Q: How does a small protein grip a surface that mixes exposed hydrophobic side chains with a polar, charged loop? That is the problem posed by a fibronectin type-III domain of the human leukemia inhibitory factor receptor.

The target is: PIVAPNFTVEDTSADSILVKWEDIPVEELRGFLRGYLFYFGKGERDTSKMRVLESGRSDIKVKNITDISQKTLRIADLQGKTSYHLVLRAYTDGGVGPEKSMYVVTKENS

The starting minibinder, 80 residues long, is: LKKKFSKENQKIVKKVVKELEKKYKGLRAFHYPDDNGEFVVELVYKGELFNFVFKADKPLEEQIKKLRREAKEFVEEVNN

Co-folded model of the target and the binder:
């Protein structure tokens, strides 16, 4: 793909985030869509390094979404009052596309 | 001026990661060149992420050997 899927946060609680994304237009896929990679991990906006591109095990979790009709995902078991870095990429048989990212802060535990 | 990880070497790495996917059921490997001219491999296994960055200025065979070792360790660690 030559563009990232556009996504938004639809709901936030103390322990979860619900995201929703849109289809990538066919003319921008550059191949057959095979799935989405959704990355999430703790991170704050304005750090100089939004992703760690060093070798090693990462604290970032990844959901590999191979059901291409799926357009939402709820990430559960998150810590309250915590900033999360969210990243979504689409991939085709031709490779992994560019990313869309955002930061979301979970609510305080009640 | 900056040495970049060659497309020939990228093809070799792509073959290696396909072998890793066949060897470890449930392991998926994703790859892309980065903005620095290096080649990133992302291993995903049971929702966990392991990154390996191939450097253009280091021997390819030594990096492949390291990737194979670390992929095995990653899978074993996640399974524990």
């Amino acid at each position: 793909p030559i563009v990232a899927p556009n996504f938004t946060v639809e709901d936030t609680s103390a322990d979860s985030i619900l995201v929703k994304w849109e289809d990538i237009p066919v003319e921008e896929l550059r191949g057959f869509l095979r799935g989405y990679l959704f990355y999430f991990g703790k991170g704050e906006r304005d750090t100089s390094k939004m992703r760690v591109l060093e070798s090693g095990r990462s604290d970032i979790k990844v959901k590999n979404i191979t059901d291409i009709s799926q357009k939402t995902l709820r990430i559960a078991d998150l810590q309250g009052k915590t900033s999360y870095h969210l990243v979504l990429r689409a991939y085709t048989d031709g490779g992994v596309g560019p990313e869309k990212s955002m930061y979301v802060v979970t609510k305080e535990n009640s | 001026l900056k040495k970049k990880f060659s497309k020939e070497n990228q093809k070799i790495v792509k073959k290696v990661v396909k072998e890793l996917e066949k060897k470890y059921k449930g392991l998926r490997a994703f790859h892309y060149p980065d903005d620095n001219g290096e080649f990133v491999v992302e291993l995903v296994y049971k929702g966990e992420l392991f990154n390996f960055v191939f450097k253009a200025d280091k021997p390819l065979e030594e990096q492949i050997k390291k990737l194979r070792r670390e992929a095995k360790e990653f899978v074993e660690e996640v399974n524990n």

A: The binder's third strand makes backbone hydrogen bonds to the loop at target Gly56 and Ser58. Binder Phe30 and Leu49 cover hydrophobic patches, while its glutamates pair with target Arg57, Lys61 and Arg89. These structures are computer models, and every binding effect is predicted from them rather than measured.

Q: Is changing binder Phe52 to Asp predicted to help or harm binding?

A: Neither, really. On the third strand, Phe52 only grazes target Ser55. Aspartate forms a hydrogen bond with that serine, but perhaps gains little over bonding to water. The starting design remains the baseline.

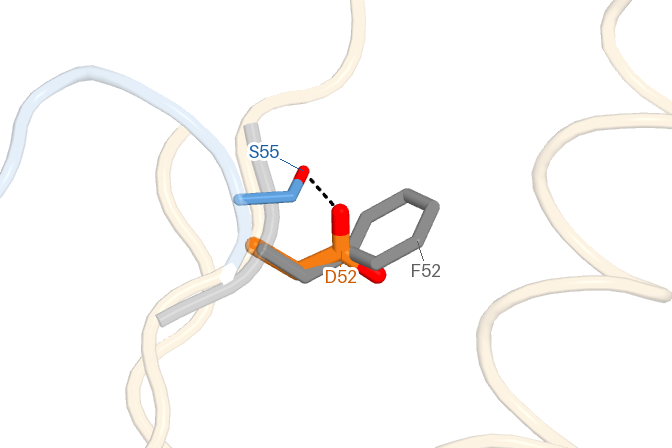
Binder Phe52 to Asp is shown by target Ser55, with the old side chain gray, the new one orange and the target blue. Only one of the repeated predictions is pictured each time, with dashes for its possible hydrogen bonds; the text follows the consensus of the predictions, so the two can differ.

Q: Up, down or flat: what does Asn51 to Lys do to predicted binding?

A: Up, and this mutant becomes the baseline. Either third-strand residue makes a backbone hydrogen bond to target Gly56. Elsewhere, binder His31 gains a backbone bond to target Val96, and binder Val53 stops resting against target Glu54. Lysine's positive charge may suit the nearby Glu54, although no salt bridge between them appears.

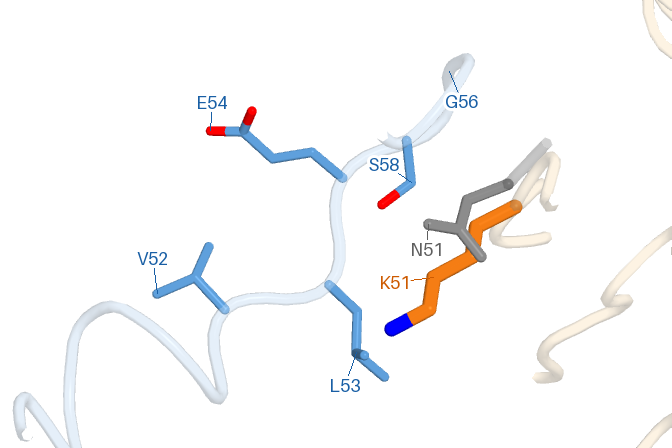
Binder Asn51 to Lys is shown with target Val52, Glu54 and Gly56.

Q: Which way does the computed affinity move with Tyr32 to Phe?

A: Nowhere; it stays put. This first-strand ring still lies against target Arg89 and Val96, but loses its hydrogen bond to Arg89. The His31 backbone bond and the salt bridge from binder Glu42 to Arg89 also disappear, suggesting these polar links are dispensable. The baseline keeps tyrosine.

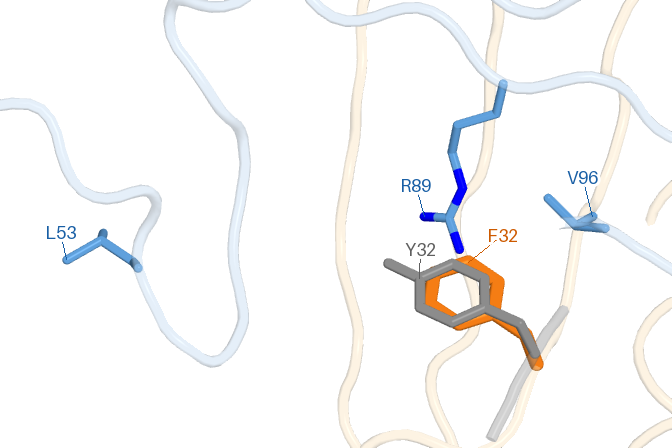
Binder Tyr32 to Phe is shown with target Leu53, Arg89 and Val96.

Q: Does Lys51 to Pro help or harm in the model?

A: It harms greatly. The backbone bond to target Gly56 survives and only the His31 bond is lost, so the contacts hardly explain the drop. Proline lacks an amide hydrogen and restricts the backbone, which probably suits this strand poorly.

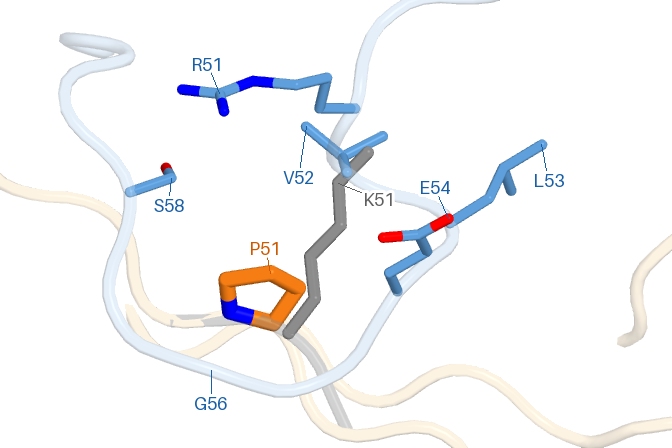
Binder Lys51 to Pro is shown with target Val52, Glu54 and Gly56.

Q: Is predicted binding up, down or flat with Leu49 to Ser?

A: Far down. From the third strand, leucine nestles among target Tyr39, Ser58, Ile60 and Val62, and bonds to the Ser58 backbone. The serine mutant has no reliable bound arrangement, plausibly because a small polar group cannot cover that largely greasy patch.

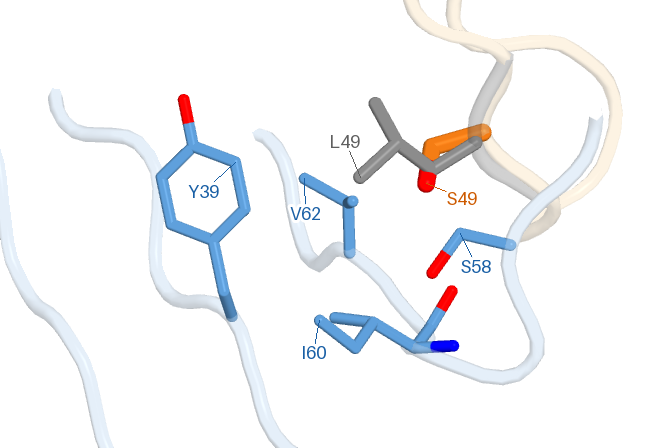
Binder Leu49 to Ser is overlaid on the baseline pose, beside target Tyr39, Ser58, Ile60 and Val62.

Q: Where does the expected affinity go with Arg28 to Glu?

A: It stays about level. Arginine, on the first strand, just brushes target Asn64 and Tyr91. Glutamate settles against Asn64 and hydrogen-bonds to it, yet the closer contact brings no clear advantage, and arginine stays.

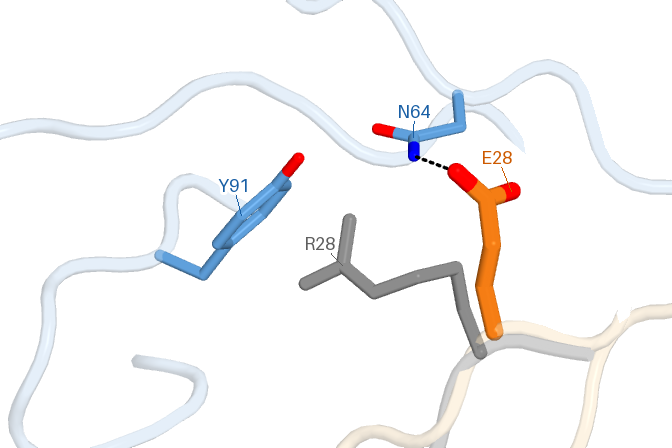
Binder Arg28 to Glu is shown with target Asn64 and Tyr91.

Q: Tell me plainly, is Leu49 to Phe expected to help or harm?

A: To harm, severely. Phenylalanine still reaches target Tyr39, Ile60 and Val62, but loses both the packing and the backbone bond at Ser58. The His31 bond goes too. Hydrophobicity alone seems insufficient, as the bulkier ring may hold the strand away from the target loop.

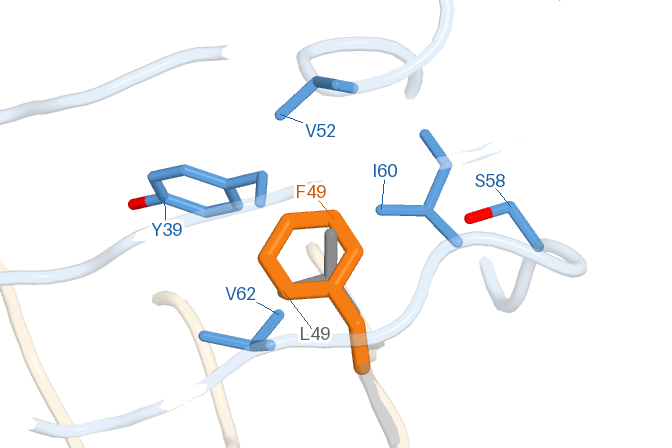
Binder Leu49 to Phe is shown with target Tyr39, Ser58, Ile60 and Val62.

Q: Up, down or flat for modelled binding with Phe30 to Val?

A: Sharply down. The first-strand phenylalanine lies across target Leu37, Tyr91 and Val96. With valine, the model cannot place the binder with confidence. Valine is nonpolar too, but probably too short to span that surface.

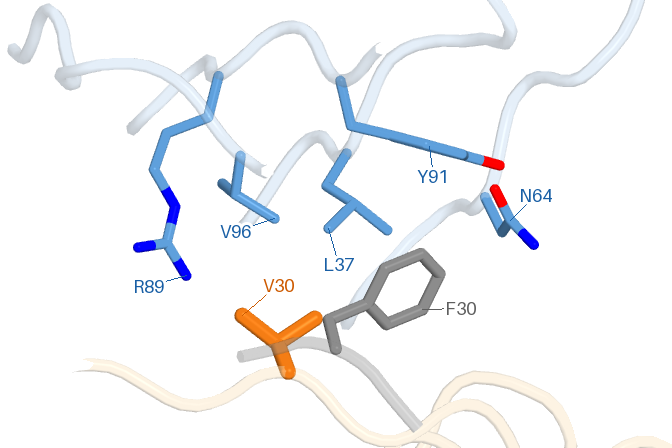
Binder Phe30 to Val is shown with target Leu37, Tyr91 and Val96.

Q: Which direction does predicted affinity take with Phe30 to Tyr?

A: Downward, by a long way. Tyrosine adds only a hydroxyl to the ring that meets target Leu37, Tyr91 and Val96, yet no dependable pose emerges. The site may lack room for that group, or a partner to replace the water it would shed.

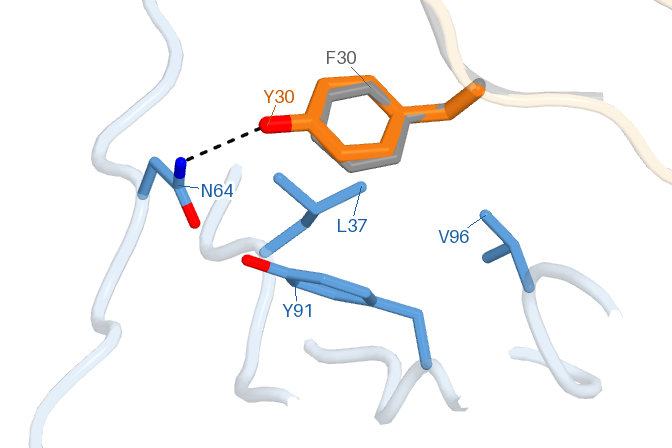
Binder Phe30 to Tyr is shown with target Leu37, Tyr91 and Val96.

Q: Does Phe74 to Asp help or harm computed binding?

A: It harms badly. Phe74, on the second helix, leans against target Arg57. Despite its opposite charge, aspartate finds no lasting target contact. Binder Val53 also loses its backbone bond to target Ser55, and the His31 bond is gone. A broad aromatic face may steady the arginine and its loop in a way a short carboxylate cannot.

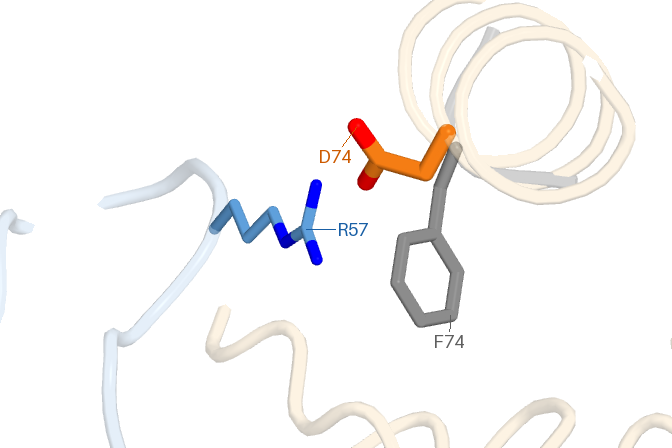
Binder Phe74 to Asp is shown with target Arg57.

Q: Is the prediction up, down or flat for Phe30 to His?

A: Steeply down. Phenylalanine's fit against target Leu37, Tyr91 and Val96 gives way to an uncertain placement of the binder. Histidine is flat and aromatic, but likely too small and polar for these neighbours.

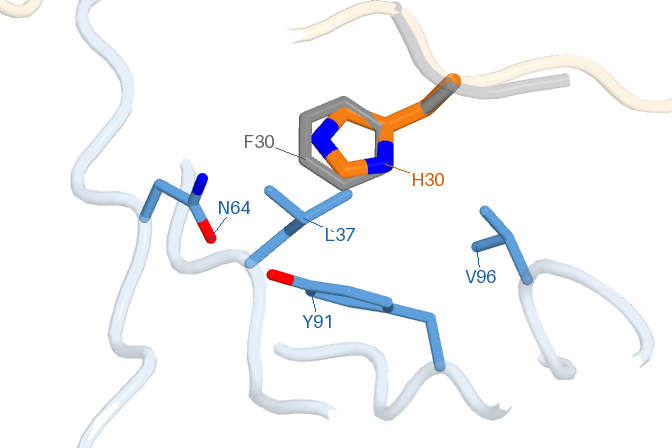
Binder Phe30 to His is shown with target Leu37, Tyr91 and Val96.

Q: Which way does modelled affinity move with Lys51 to Glu?

A: Strongly downward. The backbone bond to target Gly56 persists. Binder Val53 trades its bond to target Ser55 for packing and a backbone bond at Glu54, binder Phe52 settles onto Ser55, and the His31 bond is lost. Repulsion from Glu54 is a plausible cause, since it fits the predicted order of lysine, then asparagine, then glutamate.

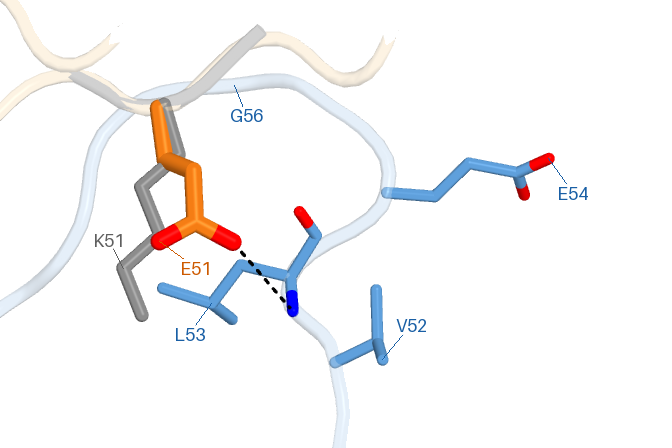
Binder Lys51 to Glu is shown with target Val52, Glu54 and Gly56.

Q: Is the substitution Arg28 to Ile predicted to help or harm?

A: To harm. Isoleucine keeps a faint contact with target Asn64 but none with Tyr91, and the His31 bond disappears. Target Glu54 gains packing from binder Val53 and a salt bridge from binder Lys55. These mixed changes give no clear explanation, though the position may prefer a polar residue.

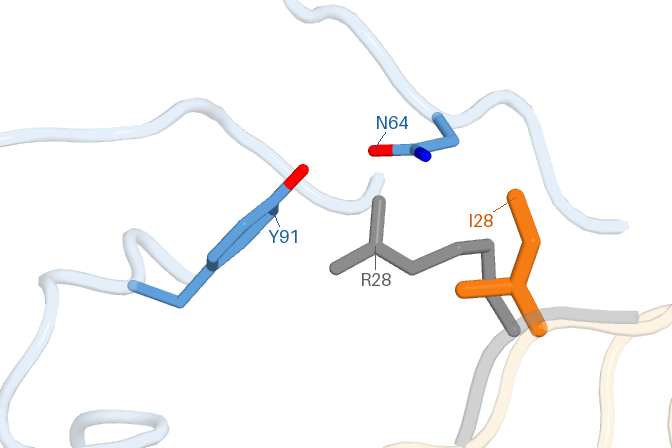
Binder Arg28 to Ile is shown with target Asn64 and Tyr91.

Q: Up, down or flat: how does Phe52 to Asn affect expected binding?

A: Flat. Like phenylalanine, asparagine merely skims target Ser55. The His31 bond and the Glu42 salt bridge drop out at no evident cost. As with aspartate, the result suggests the ring contributes little, and the baseline is unchanged.

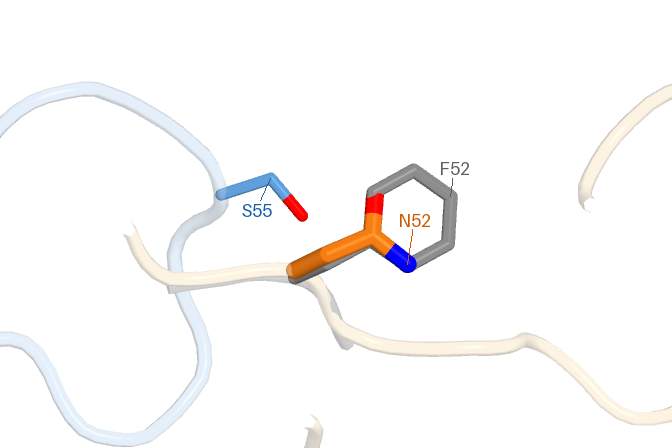
Binder Phe52 to Asn is shown with target Ser55.

Q: In which direction does Val17 to Met move the predicted affinity?

A: Upward, making this mutant the baseline. Neither residue, on the first helix, has a persistent target contact. Elsewhere, binder His31 now touches target Gly95, Val53 meets target Glu54, and Lys55 forms a salt bridge with that glutamate. Binder Tyr32 and Glu42 lose their polar links to target Arg89. The effect seems indirect, perhaps through the longer side chain altering the binder's internal packing.

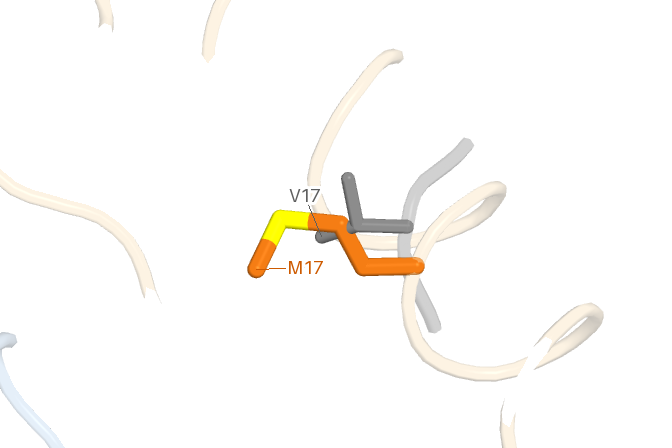
Binder Val17 to Met is shown with no target residue near enough to draw.

Q: Does Phe30 to Lys help or harm modelled binding?

A: It harms heavily. The ring covering target Leu37, Tyr91 and Val96 is gone, and no trustworthy complex forms in the model. A flexible, charged chain is presumably a poor cover for that hydrophobic surface.

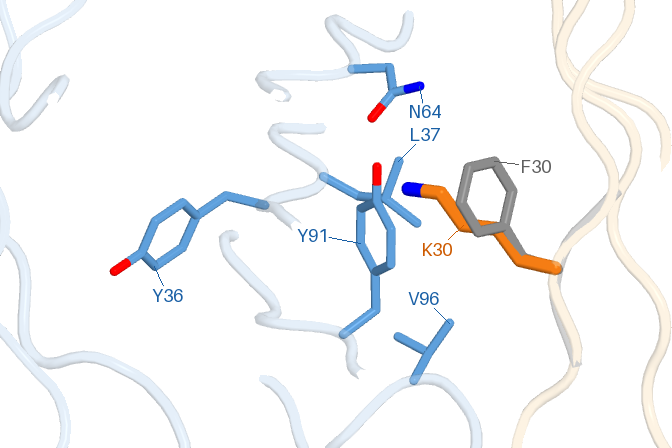
Binder Phe30 to Lys is overlaid on the baseline pose, beside target Leu37, Tyr91 and Val96.

Q: Which design comes out best overall?

A: The one carrying Asn51 to Lys and Val17 to Met. It is predicted to bind far better than the start, with a confidently modelled interface in which binder Lys51 also rests against target Val52.

Its sequence is: LKKKFSKENQKIVKKVMKELEKKYKGLRAFHYPDDNGEFVVELVYKGELFKFVFKADKPLEEQIKKLRREAKEFVEEVNN

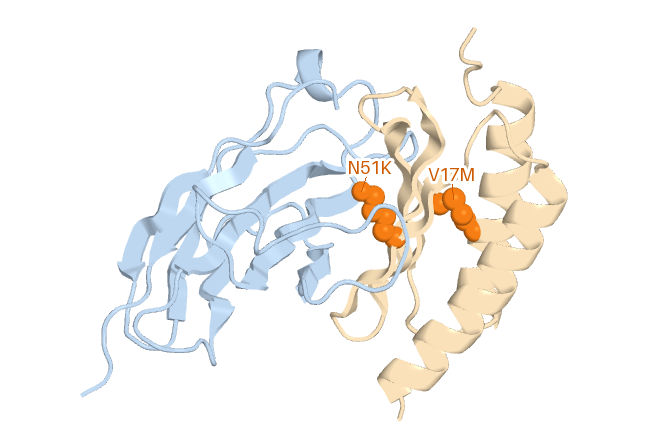
The final complex is shown with the target pale blue, the binder pale orange and the substituted side chains, Met17 and Lys51, as orange spheres.

Q: So what does this target want from a binder?

A: The predictions favor a strand hydrogen-bonded to the target loop at Gly56 and Ser58, supported by well-fitted nonpolar side chains. Binder Phe30 covers target Leu37, Tyr91 and Val96, binder Leu49 fits among target Tyr39, Ile60 and Val62, and binder Phe74 backs target Arg57. They also favor lysine at binder position 51 and methionine at 17, away from the interface.

Binder position 52 tolerates small polar residues, 32 can spare its hydroxyl, and 28 accepts arginine or glutamate but fares worse with isoleucine. The predictions argue most strongly against a smaller or more polar residue at 30, serine or phenylalanine at 49, proline or glutamate at 51, and aspartate at 74.